# Shaping a nanobody for a nucleoside diphosphate kinase regulator

How can a binder fit a surface where greasy side chains, charged groups and exposed backbone lie side by side? Covering nonpolar atoms releases water favourably, but polar atoms stripped of water need new partners. That is the problem at this site on the nucleoside diphosphate kinase regulator from Pseudomonadaceae.

Target sequence: MRQIAQPIITQTDYQQLDRLLDSLEEFGPAAEALEEELERAKVVPPDEAEGVVTMHSQVHCREEGSGKEYHLRLVYPNEAREEGTVSVLTPVGSALLGQTIGQRVECTAPGGKTLHLSLLELEPTAKAVGY

Starting nanobody (VHH): QVQLVESGGGLVQPRGSLRLSCAASGFTISNSTISWYRQAPGKEREMVSTIFLVLDDTNYSDSVKGRFTISRDNAKNTVYLHMNSLKPEDTAVYYCNAEYENRNPWGQGTQVTVSS

Computed backbone of the complex, before any changes:
Amino acid sequence: MRQIAQPIITQTDYQQLDRLLDSLEEFGPAAEALEEELERAKVVPPDEAEGVVTMHSQVHCREEGSGKEYHLRLVYPNEAREEGTVSVLTPVGSALLGQTIGQRVECTAPGGKTLHLSLLELEPTAKAVGY
Amino acid sequence: QVQLVESGGGLVQPRGSLRLSCAASGFTISNSTISWYRQAPGKEREMVSTIFLVLDDTNYSDSVKGRFTISRDNAKNTVYLHMNSLKPEDTAVYYCNAEYENRNPWGQGTQVTVSS
């Protein structure tokens, strides 16, 4: 088993995720994974996270086994109401956080199945200056 | 409080159909995995069907593949098991289970009886 690339997490996200973990009465596998991720994270200012999946990022990804493509917004658990949102406290959500576009991430689905997601691009969430 | 409630079981003739419902409260199913299990008297509980809702990834046991379909209605926070071409060997108590964050709730079960 190999060392996993160091996740890149913004200062604001780190603080909010730490609060989220502190609020949990017990940890499941996704919470344990998130805690480990925060422990090894490179914590950066917001302007040093270009191309990185952060909280509230829109991510275009592909599951390699099926070839299906997904458009997911990484959110906190209390925001995971709509289709297309994924909570950071799920196997998919914790695997996406802090990863860079172009990487492939692995997560364990319920039942022990390993899923492989290629991170294709971060999608714009607001209409800003176009290029 | 996180809960799952099954409904829709009953007595049905062979080759008949039933739709089971698994209604969730206390969490939103869109970020969970919902599974149907069944347990016949004297047998171990076995997986019937599962859906990983984030990716709509479904799976079925060989014994029900082609006859049962799992589906979801996010607006009602509910997962369904559509059972067709029922056989006496499908007689069992059917349970739903969720995997969501730190939680693995089970429903109370609903009886399905396929008469001969």

Numbering runs sequentially along each chain and follows no antibody scheme. All structures and binding outcomes here are computed, not measured. Each design modifies, and is compared with, the best one so far, called the template.

## 1. V54P and D56E

Problem: Do V54P and D56E make the binder less effective?

Solution: No, it is predicted to be far more effective. The starting nanobody has no reliable placement, but now its CDR2 loop settles, with Pro54 against target Leu72 and Glu56 grazing target Lys68 and Tyr70. Proline may stiffen the loop, and glutamate reaches farther than aspartate, though their contributions cannot be separated. This design becomes the template.

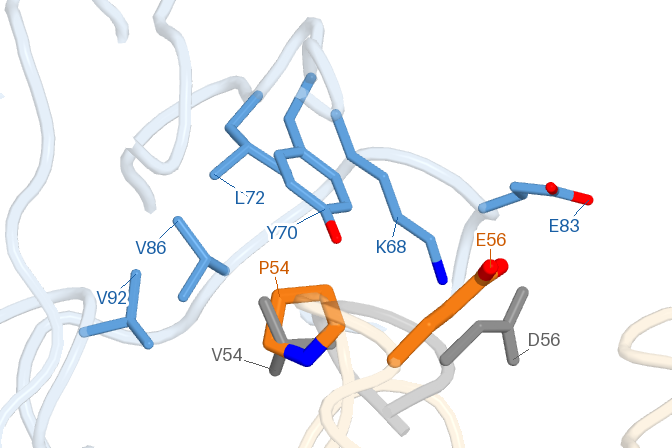
V54P and D56E near target Lys68, Tyr70 and Leu72, with old side chains gray, new ones orange and target residues blue. Here and below, any dashes link polar atoms that lie close in one sampled model; the description keeps to bonds found in a majority of the models.

## 2. D57Y and N102D

Problem: What do D57Y and N102D do to binding?

Solution: They strengthen predicted binding. In CDR2, Tyr57 gives up aspartate's salt bridge to target Lys113, but still lies against Lys113 and Leu115 and adds Ala109. In CDR3, Asn102 only brushes the target, whereas Asp102 hydrogen-bonds to the backbone of target Gly28, Ala30 and Ala31. A helix begins there, and its free amide groups plausibly welcome a negative charge. Both substitutions are carried forward.

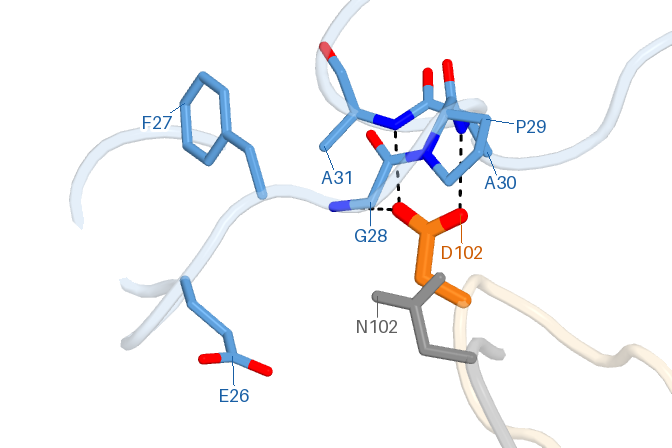
N102D beside target Gly28, Pro29, Ala30 and Ala31.

## 3. E56Q and D102Y

Problem: Is binding gained or reduced with E56Q and D102Y?

Solution: Greatly reduced, the prediction says. Neutral Gln56 loses the salt bridge that the template's Glu56 now makes with target Lys68. Binder Tyr102 leans on target Leu24 and abandons the backbone hydrogen bonds, while binder Phe52 loses target Cys107. Either missing acid could matter, and the template keeps both.

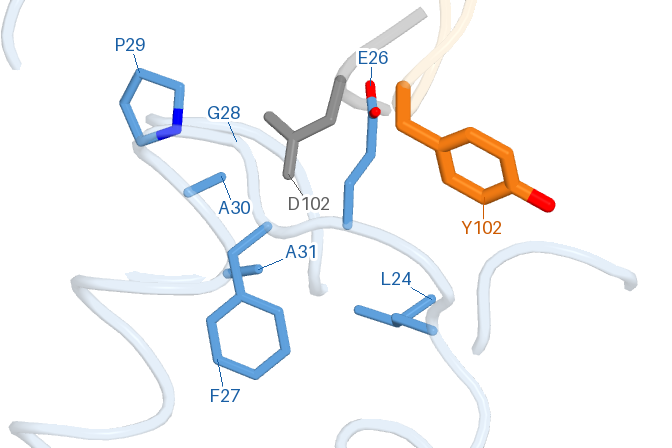
D102Y near target Leu24 and Gly28 to Ala31.

## 4. N31S and F52K

Problem: Is the design with N31S and F52K worth pursuing?

Solution: No, it is expected to bind far worse, and no dependable complex emerges. The template's Asn31, in CDR1, hydrogen-bonds to the backbone of target Thr85 and Ser87. Its Phe52, in CDR2, nestles among target Pro91, Val92, Cys107, Ala109, Pro110 and Leu115. Serine may fall short of that backbone, and lysine would bring charge into a nonpolar patch.

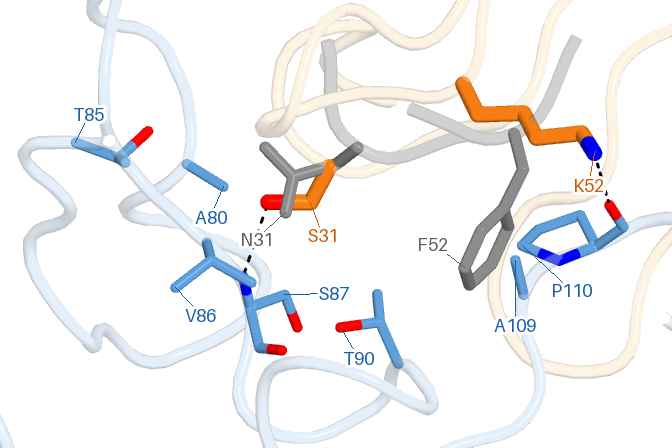
N31S and F52K with target Thr85, Ser87, Ala109 and Pro110.

## 5. F52Y and Y57H

Problem: Are F52Y and Y57H favourable changes for binding?

Solution: No, they are computed to be strongly unfavourable, leaving the binder's position uncertain. Tyrosine adds a hydroxyl where binder Phe52 meets nonpolar surface, and histidine offers target Ala109, Lys113 and Leu115 a smaller, more polar ring than Tyr57 does. Keeping both positions aromatic is apparently not enough.

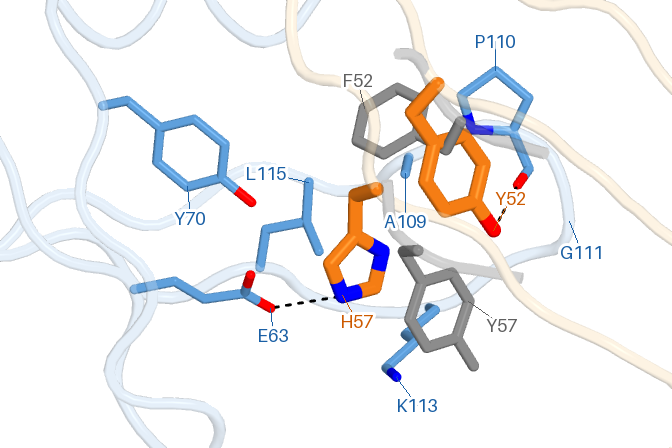
F52Y and Y57H near target Ala109, Pro110, Lys113 and Leu115.

## 6. T28L and E101V

Problem: Do T28L and E101V render the binder less effective?

Solution: Yes, less effective, as modelled. In CDR1, Leu28 rests on target Arg81, which threonine only skims. In CDR3, Val101 keeps target Leu89 but loses glutamate's contact with Pro77 and hydrogen bond to Ser87. Neighbouring binder Asp102 also loses its bonds to target Gly28 and Ala30, suggesting that a loosened CDR3 outweighs the new packing.

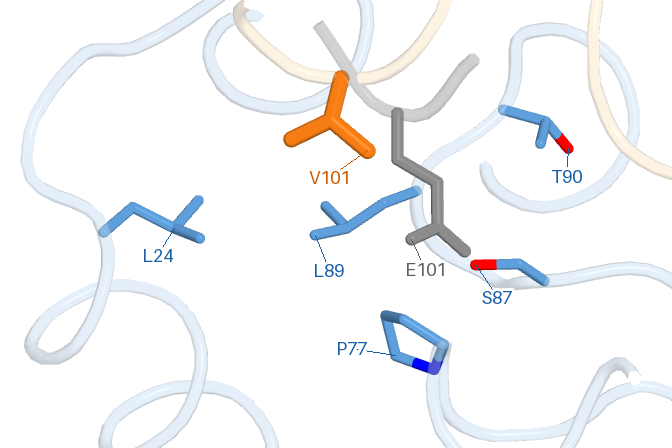
E101V beside target Pro77, Ser87 and Leu89.

## 7. F52W and P54E

Problem: What happens to binding with F52W and P54E?

Solution: Predicted binding weakens sharply. The bulkier binder Trp52 loses target Pro91 and Cys107. Binder Glu54 hydrogen-bonds to target Thr90 and the Val92 backbone, but gives up proline's contact with Leu72. Binder Leu55 also leaves target Leu117, and binder Asp102 stops packing against target Ala30. The new hydrogen bonds seem unable to repay the disturbed fit.

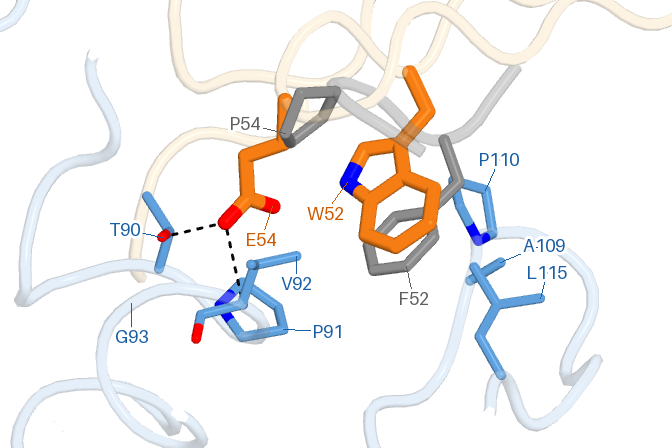
F52W and P54E among target Thr90, Pro91, Val92 and Pro110.

## 8. S30D and L55E

Problem: Is binding gained or reduced with S30D and L55E?

Solution: Much reduced in the prediction, with no convincing bound arrangement. The template's Leu55 lies against target Tyr70, Val92 and Leu117, and has a backbone hydrogen bond with Tyr70. A carboxylate would probably be costly among these greasy neighbours. Binder Ser30 has no lasting contact, but charge there may also hurt.

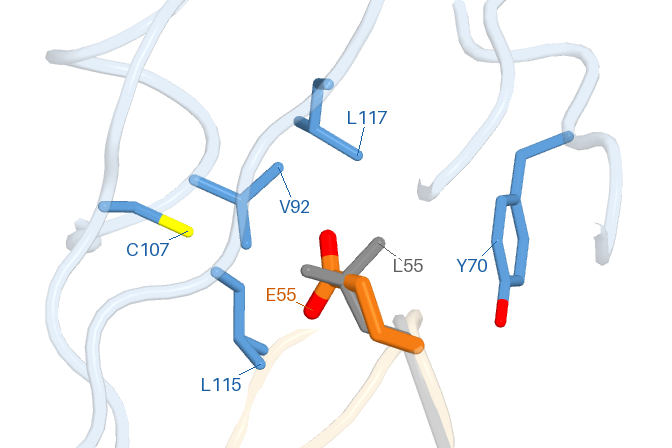
L55E, laid onto the template's pose, near target Tyr70, Val92 and Leu117.

## 9. T33L and Y57D

Problem: Are T33L and Y57D worth pursuing for binding?

Solution: No, modelled binding is far worse, and the binder finds no reliable seat. Leucine may crowd target Pro110, which CDR1's Thr33 touches, while Asp57 removes the ring lying on target Ala109, Lys113 and Leu115. Design 1 docks with Asp57, which casts suspicion on Leu33 without isolating it.

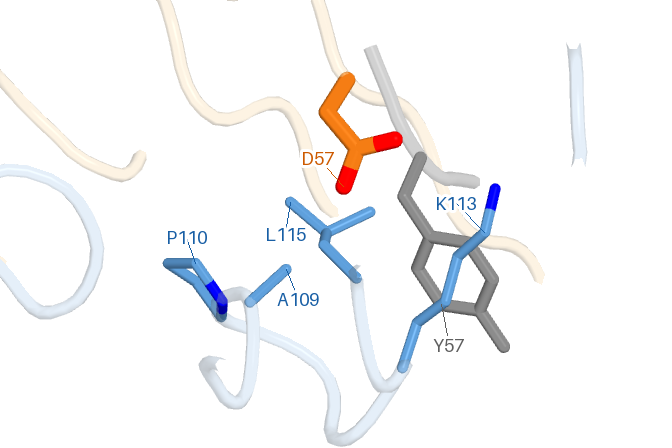
Y57D beside target Ala109, Lys113 and Leu115.

## 10. S30I and T50V

Problem: Could S30I and T50V be favourable for binding?

Solution: Yes, they are predicted to be favourable. Binder Ile30 reaches target Arg81 and Glu82, where serine holds no steady contact, perhaps using the carbon stems of those charged side chains. In CDR2, Val50 keeps threonine's contact with target Pro110 while exchanging a hydroxyl for a methyl, which may suit that nonpolar ring. Both substitutions join the template.

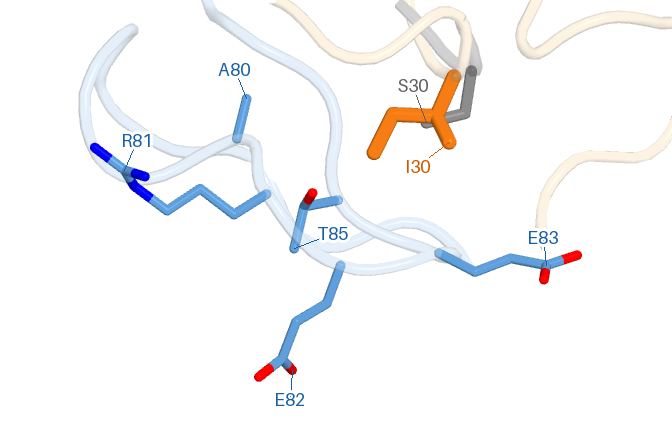
S30I next to target Arg81 and Glu82.

## 11. F52Y and Y100F

Problem: Do F52Y and Y100F make the binder less effective?

Solution: Yes, far less, by prediction. Binder Tyr52 loses target Pro91, and binder Pro54 loses target Val92. In CDR3, Phe100 gives up only a glancing touch on target Pro77. Since design 5 also contains F52Y, the added hydroxyl is the likelier cause, although it is never tested alone.

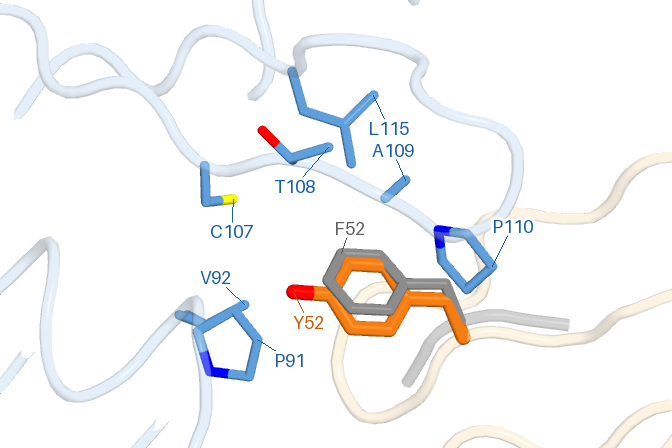
F52Y among target Pro91, Val92, Pro110 and Leu115.

## 12. T33S and E99V

Problem: What do T33S and E99V do to binding?

Solution: Nothing notable; predicted binding holds about steady. Without threonine's methyl, binder Ser33 only grazes target Pro110, so that packing appears dispensable. Position 99 in CDR3 makes no persistent contact as either glutamate or valine. The template stays as it is.

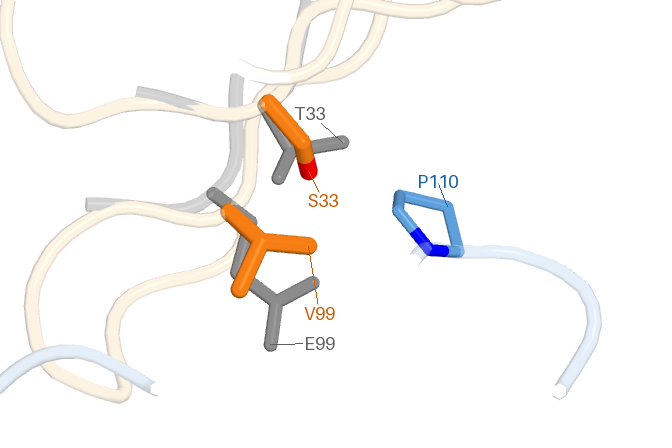
T33S and E99V with target Pro110.

## 13. S32A and E99V

Problem: Is binding gained or reduced with S32A and E99V?

Solution: Neither; computed binding is essentially unchanged. Binder positions 32, in CDR1, and 99 have no steady target partner before or after, which probably explains why losing a hydroxyl and a charge matters so little. Neither substitution is kept.

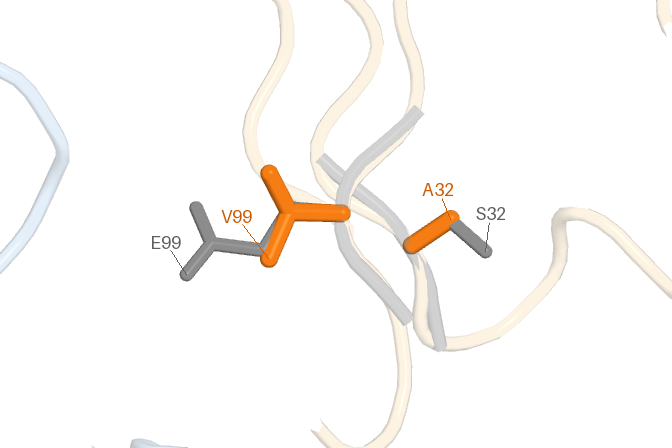
S32A and E99V, with no target residue close enough to draw.

## 14. S32A and T33S

Problem: Is the design with S32A and T33S worth pursuing?

Solution: Not for binding, which is expected to stay about the same. Binder Ala32, like serine, does not engage the target, and Ser33 again eases away from target Pro110. This stretch of CDR1 seems to tolerate smaller side chains. The template is unchanged.

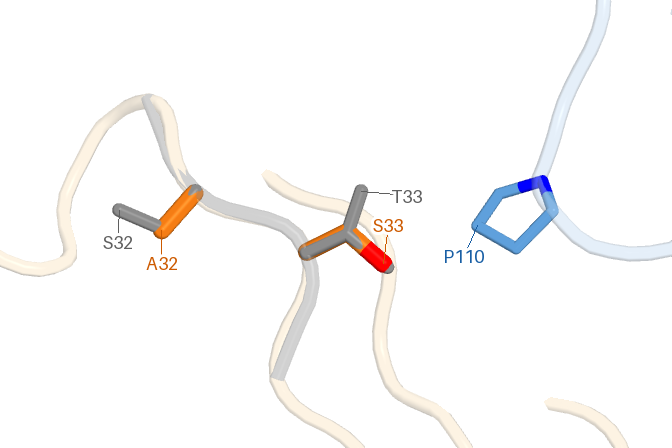
S32A and T33S with target Pro110.

## 15. I30V and P54S

Problem: Are I30V and P54S favourable substitutions?

Solution: No, they are predicted to be very unfavourable, and no trustworthy placement remains. Valine shortens the side chain that reaches target Arg81 and Glu82. Serine replaces the rigid ring resting on target Leu72, Val86 and Val92. Earlier templates dock with only serine at binder position 30, so losing proline may be the greater harm.

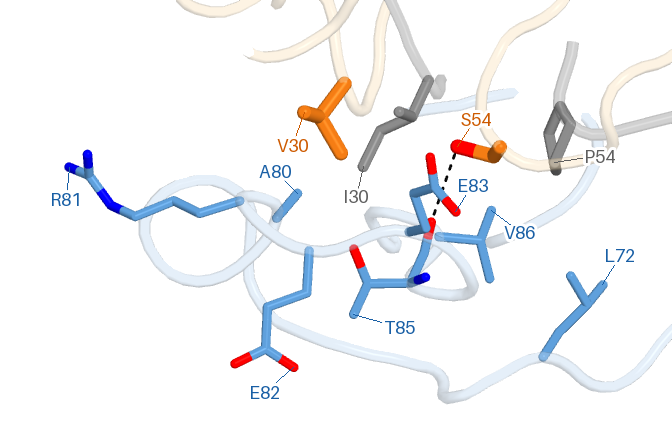
I30V and P54S near target Leu72, Arg81, Glu82 and Val86.

## 16. N31D and P54I

Problem: Do N31D and P54I render the binder less effective?

Solution: Yes, modelled binding is weaker. Binder Asp31 gains a salt bridge to target Arg81 and keeps the Ser87 backbone bond, but loses Thr85 and Thr90. Binder Ile54 retains proline's partners and adds target Gly84. Binder Thr28 and Glu101 also engage target Arg81, while binder Phe52 and Leu55 lose target Pro91 and Leu117, respectively. With so much gained, the contacts do not clearly explain the decline, though disturbed CDR2 packing may contribute.

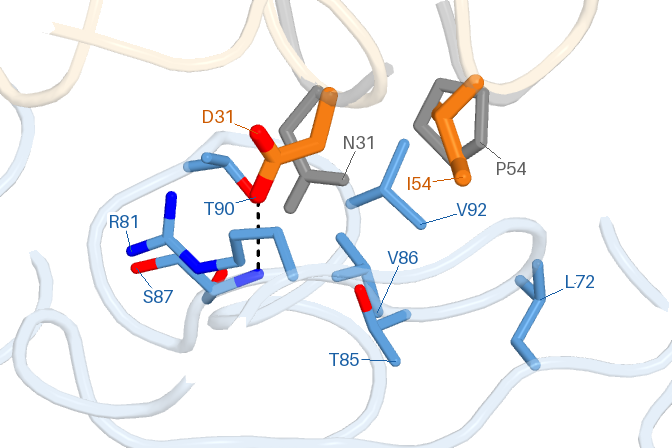
N31D and P54I among target Leu72, Arg81, Thr85 and Ser87.

## 17. I30V and T33L

Problem: What do I30V and T33L do to binding?

Solution: They weaken predicted binding severely, leaving no well-defined complex. Valine may reach target Arg81 and Glu82 less well, and leucine may be too large beside target Pro110. Crowding would fit the tolerance for binder Ser33 and the decline in design 9, but both substitutions remain suspects.

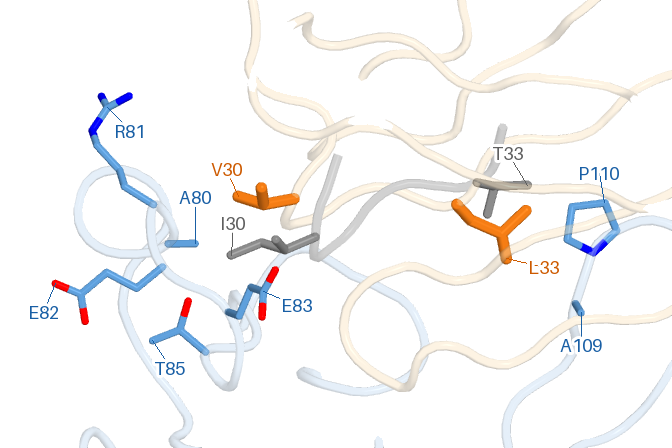
I30V and T33L with target Arg81, Glu82 and Pro110.

## 18. I30D and Y57L

Problem: Is binding gained or reduced with I30D and Y57L?

Solution: Heavily reduced, as computed, with no credible docking. Binder Asp30 would put negative charge near target Glu82 in place of isoleucine's packing. Binder Leu57 lacks the flat ring that covers target Ala109, Lys113 and Leu115. Either change could be responsible, and neither is kept.

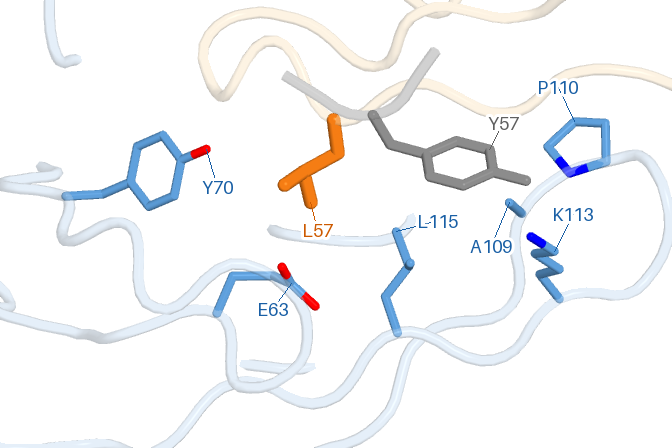
Y57L beside target Ala109, Lys113 and Leu115.

## What this target wants from a binder

Design 10 is the best overall, carrying S30I, T50V, V54P, D56E, D57Y and N102D. It is predicted to bind far better than the starting nanobody, through a confidently modelled interface.

Final sequence: QVQLVESGGGLVQPRGSLRLSCAASGFTIINSTISWYRQAPGKEREMVSVIFLPLEYTNYSDSVKGRFTISRDNAKNTVYLHMNSLKPEDTAVYYCNAEYEDRNPWGQGTQVTVSS

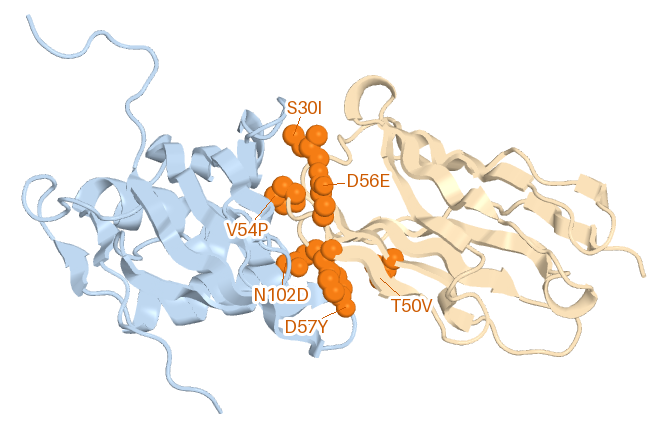
The whole final complex, with the target pale blue, the binder pale orange and side chains that differ from the start as orange spheres.

The predictions favour a closely fitted, largely nonpolar CDR2. Binder Phe52 sits among target Pro91, Val92, Ala109, Pro110 and Leu115, supported by Val50 and Tyr57. Binder Pro54 and Leu55 extend the packing to target Leu72, Tyr70 and Leu117, while Ile30 in CDR1 covers target Arg81 and Glu82.

Around this core, they favour polar side chains with specific partners: binder Asn31 for the backbone of target Thr85 and Ser87, Glu56 for target Lys68, Glu101 for target Ser87, and Asp102 for the backbone of target Gly28, Ala30 and Ala31. Framework Asn74 also hydrogen-bonds to target Glu83, but is never varied.

Because substitutions come in pairs, advice on single positions is inferred. The predictions argue against charge at binder positions 30, 52, 54 and 55, extra bulk at 33, replacing Pro54 or Tyr57, and removing the acids at 56, 101 and 102. Even close aromatic relatives of Phe52 appear unwelcome, whereas positions 32 and 99 accept the substitutions tried with little predicted effect.